Student: The target is a flavodoxin family protein from Gammaproteobacteria: MVIFSTISGTTRKVAQRVAERIGDSKILDARTAMTLVPNHDIRYVLLFCPTYGDEEAEEDFETLLISYDWSALSGTAFAFCELGIYTGYEDFGHGLVDMVRQTLTHHGLRELVPPLSVDTVPITDWAMVDVWADLVSSRLAETA

The starting nanobody, numbered sequentially, is: EVQLVESGGGLVQAGGSLRLSCVASGIDIIFSRLAWYRQPPGNERDWVATIFYSYTKYADSVKGRFTVSRDNAKNTLYLQMNSLEPEDTATYYCWDRYQRIWGQGTLVTVSS

A model of the two together, with the target as the first chain:
Amino acid sequence: MVIFSTISGTTRKVAQRVAERIGDSKILDARTAMTLVPNHDIRYVLLFCPTYGDEEAEEDFETLLISYDWSALSGTAFAFCELGIYTGYEDFGHGLVDMVRQTLTHHGLRELVPPLSVDTVPITDWAMVDVWADLVSSRLAETA
Amino acid sequence: EVQLVESGGGLVQAGGSLRLSCVASGIDIIFSRLAWYRQPPGNERDWVATIFYSYTKYADSVKGRFTVSRDNAKNTLYLQMNSLEPEDTATYYCWDRYQRIWGQGTLVTVSS
């Protein structure tokens, strides 16, 4: 299951690219994902979120992270991708990764792969997206 | 406790080469997003290079001259610096984005 939050559509495109590369067709925005009843047939959750200029999460994503019944998905694998400008600014904007990792592991989800911080300005770094997607796919195959 | 320790700095003539090391403890660097930064005397820290799995990227000022790599068995990040210029004089730091920690730095001085 692939969950994204977006304003500009760039995050949707990255989420779709990863979903296609790993062979998953279940792609939801964060607002729609809030309405899903958690169930144990969900094998993994991939989360995609843009960062804003103040390094804050997109509003729908933040609501999902804080308010969704993540404890009902205890033991489920997750991975997180943040979108923005990170190369050359590695020492900025690190709070979102920490918040996602701490929140989901607190609810018993298991981190599948390290987070991705991908540049999308001036253009999306598709090479980094594909490297991360292949890592995700490899780890899912190992745990199947 | 997570630690990063840089080494391999020193005095080198322009056109020379050095290899810097950053030894990590308390983390597995294969699962980290790591970067090299440098701080020229009297200036702010500048980004040099990033490594994440097989992905690498470099600042324009060092592209083609510097290579970042890691040895997973030794839990060590490397920066190979070739064709050094006096403008490369700086204290070099490794940074782990996900742990948000700096190493203590290693000084590189490039003489003309």

All structures and outcomes here are computed predictions, not measurements.

Before I order threonine 50 to serine with serine 54 to threonine, do they hurt binding? In CDR2, Thr50 hydrogen-bonds to the target's Glu90, and Ser54 grazes its Val131.

Tutor: Yes, predicted binding suffers. No reliable pose emerges, so neither mutation can be singled out.

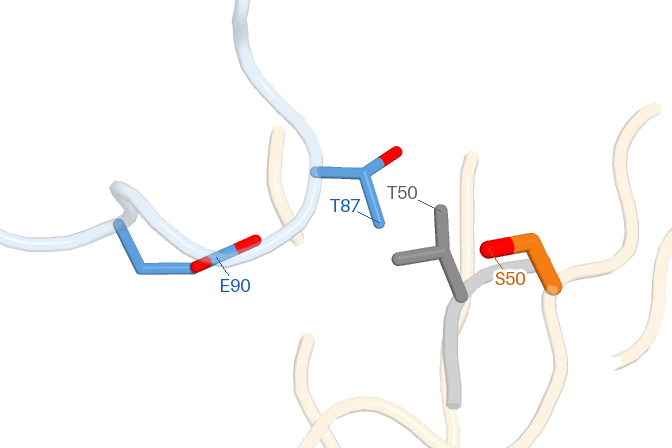
Threonine 50 to serine near Thr87 and Glu90, with the old side chain gray, the new orange and target residues blue. Only one of the repeated predictions is pictured each time, with dashes for its possible hydrogen bonds; some don't hold up in repeat predictions, and the text doesn't count them.

Student: Does tyrosine 53 to arginine weaken or strengthen the association? This CDR2 ring rests on the target's Val131 and Leu135.

Tutor: It is predicted to weaken it, leaving no convincing pose. A charge probably suits that hydrophobic helix face poorly.

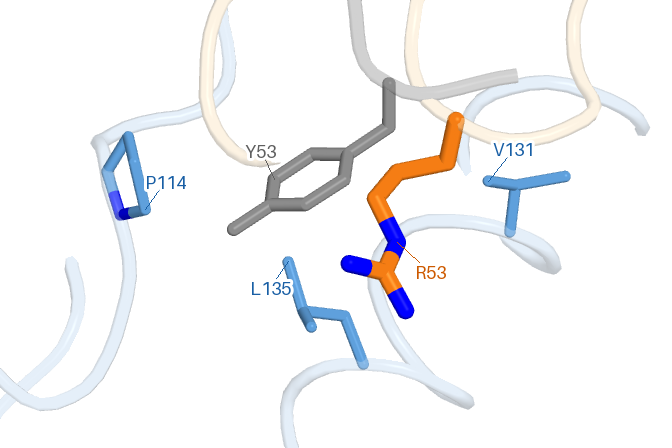
Tyrosine 53 to arginine near Pro114, Val131 and Leu135.

Student: In CDR3, is arginine 97 to tyrosine with glutamine 99 to asparagine an improvement or a regression? Arg97 salt-bridges the target's Glu82 and hydrogen-bonds to its Ser117 and loop backbone; Gln99 has no steady partner.

Tutor: A predicted improvement, and the new running best. Tyr97 hydrogen-bonds to Glu82 and Ser117, while Asn99 stays free. That salt bridge appears dispensable, though the mutations share the credit.

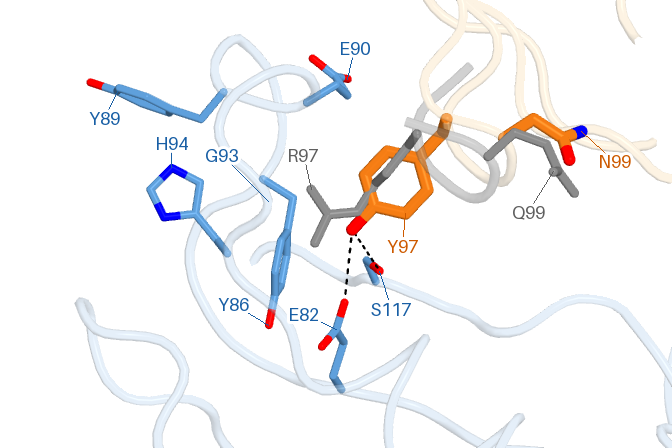
Arginine 97 to tyrosine and glutamine 99 to asparagine, with Glu82, Glu90 and Ser117.

Student: Would isoleucine 30 to serine be a step backward? This CDR1 residue makes no lasting target contact.

Tutor: More like standing still, in the model. Ser30 also finds no partner, which probably explains it. We keep Ile30.

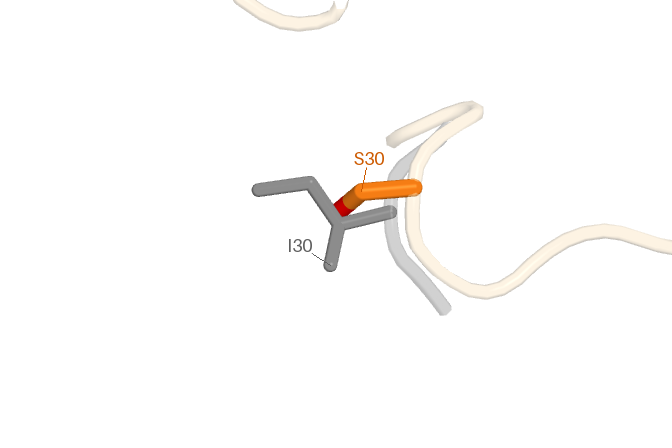
Isoleucine 30 to serine, with no target residue close enough to draw.

Student: Do arginine 33 to glutamine and tyrosine 55 to leucine hurt binding? CDR1's Arg33 salt-bridges the target's Glu90 and hydrogen-bonds to its Ser117 backbone. CDR2's Tyr55 hydrogen-bonds to its Asp125 and covers Ala127, Met128 and Val131.

Tutor: Yes, predicted binding suffers badly, with no trustworthy pose. Leucine cannot make the Asp125 bond, but this pair alone cannot assign blame.

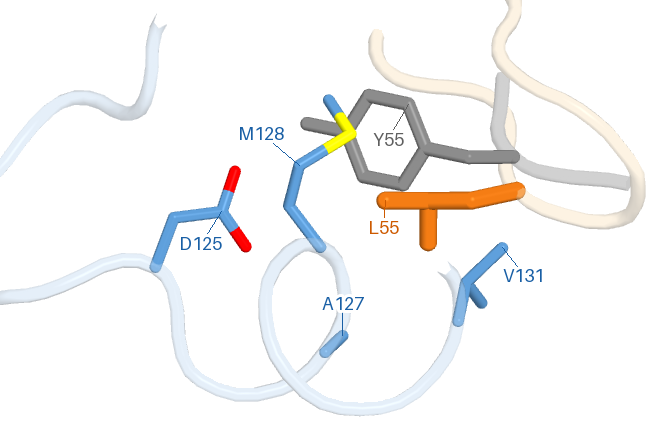
Tyrosine 55 to leucine near Asp125, Ala127, Met128 and Val131.

Student: Does arginine 33 to glycine, removing that partner of Glu90 and Ser117, weaken or strengthen the association?

Tutor: It sharply weakens it in the prediction, and no dependable pose remains. Glycine probably leaves a gap and loosens the backbone.

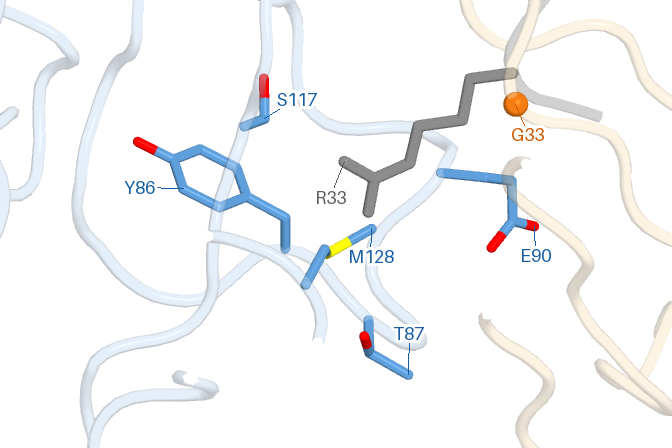
Arginine 33 to glycine near Glu90, Ser117 and Met128.

Student: Is arginine 33 to glutamine alone, facing the same partners, an improvement or a regression?

Tutor: A computed improvement, which we carry forward. Gln33 gives up the salt bridge but keeps the Ser117 backbone bond, and the binder's Phe31 gains packing on the target's Pro114 and Leu135. A polar side chain seems sufficient, which implicates Leu55 in the earlier pair.

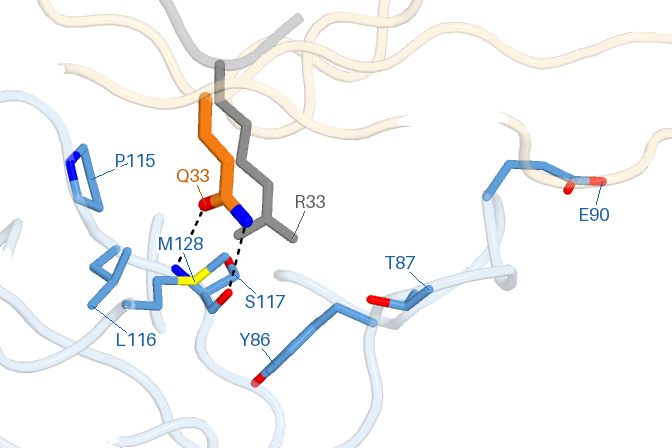
Arginine 33 to glutamine near Glu90, Leu116 and Ser117.

Student: Would serine 54 to proline, where CDR2 brushes the target's Val131, be a step backward?

Tutor: Yes, modelled binding worsens greatly. Pro54 packs against Val131, but the binder's Tyr53 loses both Val131 and Leu135. Proline's rigid backbone may pull its neighbor out of place.

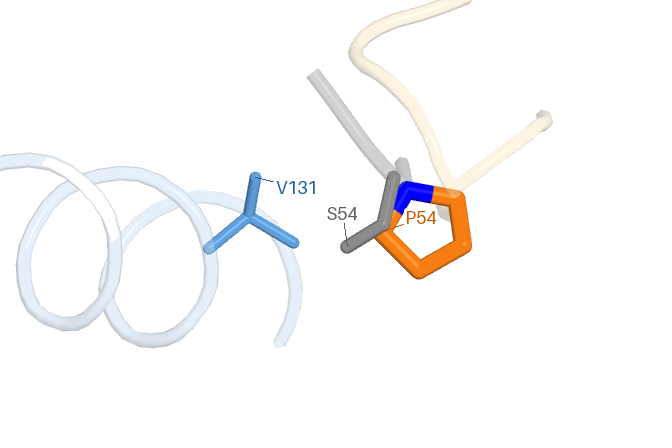
Serine 54 to proline beside Val131.

Student: Before I order tyrosine 97 to aspartate with arginine 100 to glutamate, do they hurt? In CDR3, Tyr97 now leans on the target's Tyr86, while Arg100 touches its His94 and salt-bridges its Asp98.

Tutor: Yes, predicted binding drops steeply. Both acids hydrogen-bond to His94, but Glu100 sits near Asp98. Trading attraction for repulsion probably contributes, though Asp97 may too.

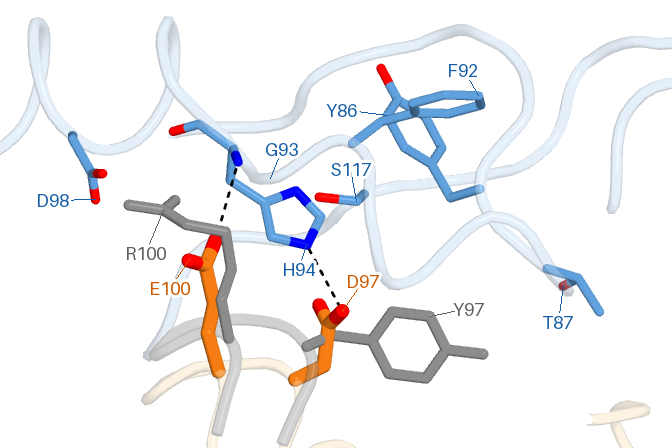
Arginine 100 to glutamate and tyrosine 97 to aspartate, with Tyr86, His94 and Asp98.

Student: Does tyrosine 53 to histidine with arginine 100 to serine weaken or strengthen the association? That alters our contacts with the target's Val131, Leu135, His94 and Asp98.

Tutor: It is expected to weaken it greatly, and no credible pose appears. Histidine is less hydrophobic and serine cannot form a salt bridge; either could matter.

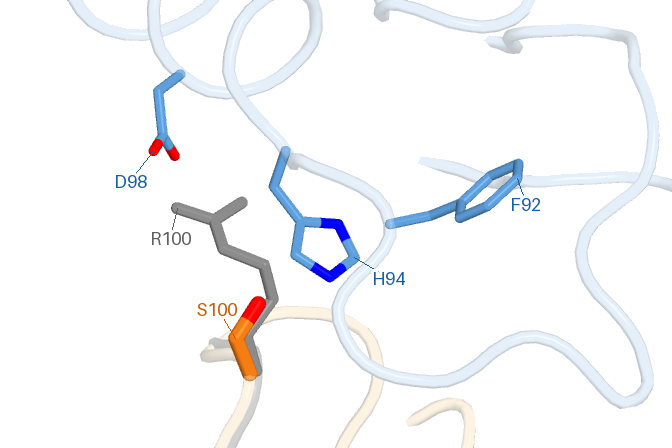
Arginine 100 to serine near Phe92, His94 and Asp98.

Student: Is phenylalanine 31 to glutamine with tryptophan 95 to histidine an improvement or a regression? Phe31 touches the target's Pro114 and Leu135, and CDR3's Trp95 its Glu90.

Tutor: Neither; it is predicted on par, so the running best stands. Gln31 still meets Pro114 and His95 still meets Glu90, suggesting that large aromatics are optional here.

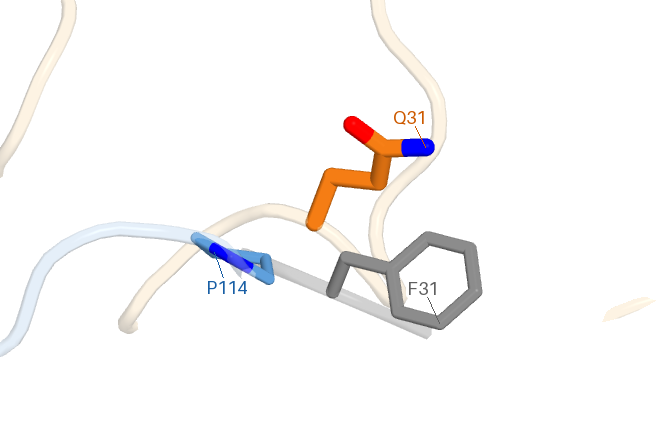
Phenylalanine 31 to glutamine near Pro114, with the old binder laid onto the new pose.

Student: Would tyrosine 97 to glutamine be a step backward? The ring lies against the target's Tyr86.

Tutor: No, a predicted step forward, and we keep it. Gln97 packs on the target's Ser117 instead. A slimmer, neutral side chain may fit better, though the contacts don't settle why.

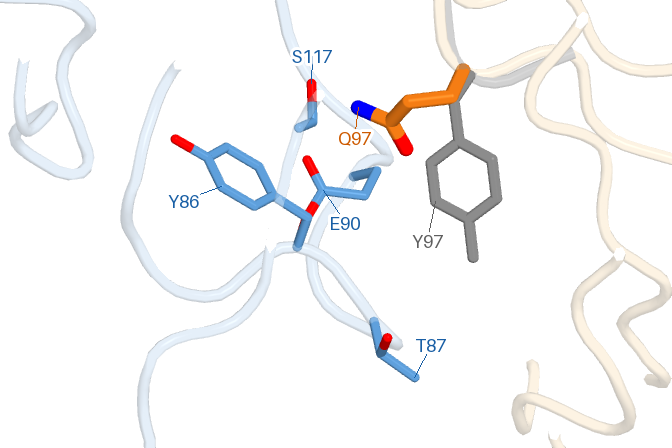
Tyrosine 97 to glutamine near Tyr86, Glu90 and Ser117.

Student: Does phenylalanine 52 to glutamate hurt binding? This CDR2 ring nestles against the target's Leu116, Val131 and Trp132.

Tutor: Yes, predicted binding suffers severely, without a reliable pose. Burying a carboxylate among hydrophobic side chains is probably too costly.

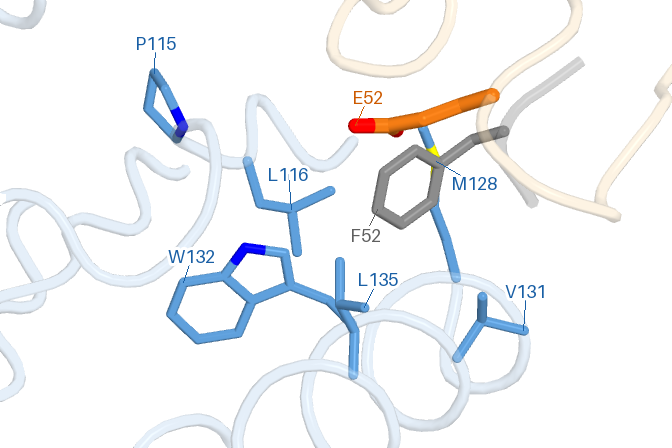
Phenylalanine 52 to glutamate near Leu116, Val131 and Trp132.

Student: Does glutamine 33 to isoleucine weaken or strengthen the association? Gln33 bonds to the target's Ser117 backbone and touches its Met128.

Tutor: It weakens it in the model. Ile33 retains Met128 but loses the hydrogen bond, the likely cost of a nonpolar side chain.

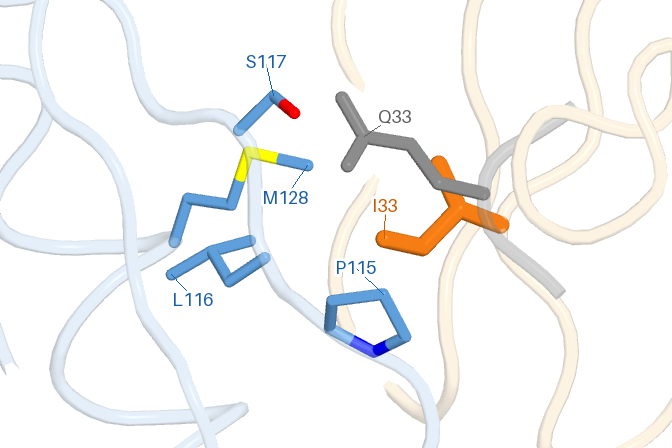
Glutamine 33 to isoleucine near Ser117 and Met128.

Student: Is tyrosine 55 to alanine an improvement or a regression? Tyr55 still bonds to the target's Asp125 and covers the nearby helix.

Tutor: A predicted regression. Ala55 only skims Ala127, Met128 and Val131. As leucine also hinted, the ring and its hydroxyl seem worth keeping.

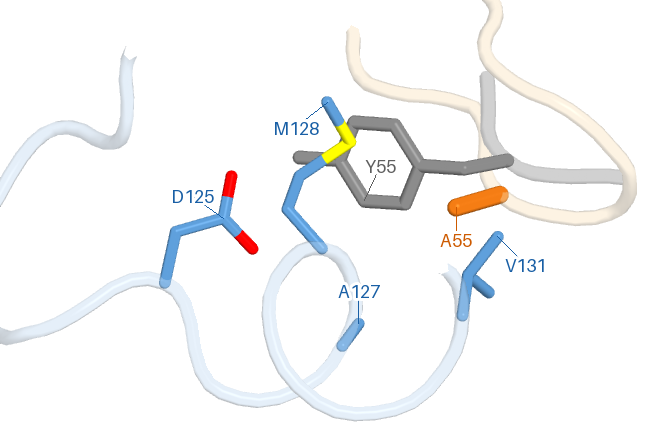
Tyrosine 55 to alanine near Asp125, Ala127, Met128 and Val131.

Student: Would phenylalanine 52 to leucine with tyrosine 98 to alanine be a step backward? Phe52 contacts the target's Leu116, Val131 and Trp132. CDR3's Tyr98 packs on its Pro114 and Pro115, hydrogen-bonding to the latter's backbone.

Tutor: No, a large predicted step forward, and the new running best. Leu52 packs on Val131, Trp132 and Leu135. Ala98 keeps Pro115, and both its backbone and the binder's Asn99 hydrogen-bond to the target's Arg101. Smaller side chains may seat the loops better, but neither mutation is isolated.

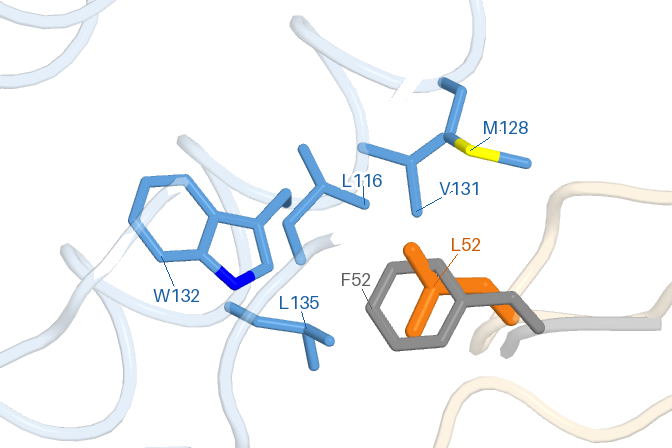
Phenylalanine 52 to leucine near Val131, Trp132 and Leu135.

Student: Do leucine 52 to proline and tyrosine 53 to lysine hurt binding? Both old residues touch the target's Val131 and Leu135.

Tutor: Yes, predicted binding falls sharply, with no convincing pose. Proline may distort CDR2, and lysine brings charge to a hydrophobic surface.

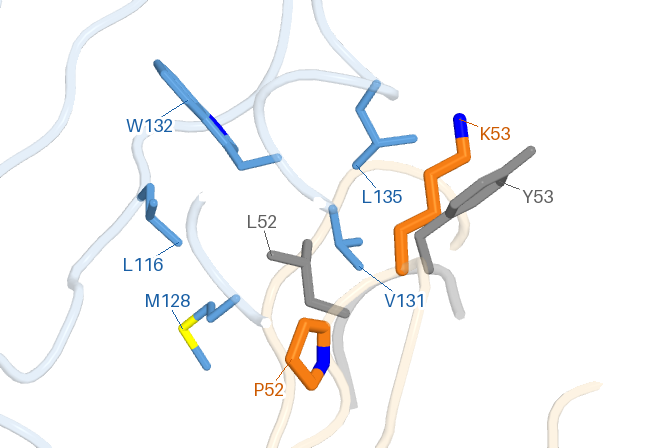
Leucine 52 to proline and tyrosine 53 to lysine near Val131, Trp132 and Leu135, with the mutant laid onto the earlier pose.

Student: Which design is best overall?

Tutor: The one carrying Gln33, Leu52, Gln97, Ala98 and Asn99, predicted to bind far better than the start: EVQLVESGGGLVQAGGSLRLSCVASGIDIIFSQLAWYRQPPGNERDWVATILYSYTKYADSVKGRFTVSRDNAKNTLYLQMNSLEPEDTATYYCWDQANRIWGQGTLVTVSS

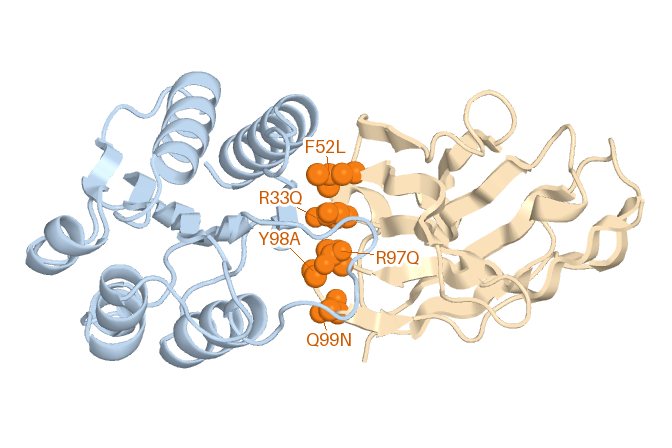
The final complex, target pale blue and binder pale orange, with side chains that differ from the start as orange spheres.

Student: So what does this target want?

Tutor: The predictions favor hydrophobic binder residues at 52 and 53 against the target's Val131, Trp132 and Leu135, with Tyr55 reaching its Asp125. They favor neutral, polar glutamines at 33 and 97 beside its Ser117, and Arg100 opposite its Asp98. Ala98 and Asn99 engage its Arg101, although their benefit appears only alongside other mutations. Binder positions 30, 31 and 95 look tolerant.

They disfavor charge at 52 or 53, proline at 54, glycine or isoleucine at 33, a smaller side chain at 55, and probably an acid facing the target's Asp98.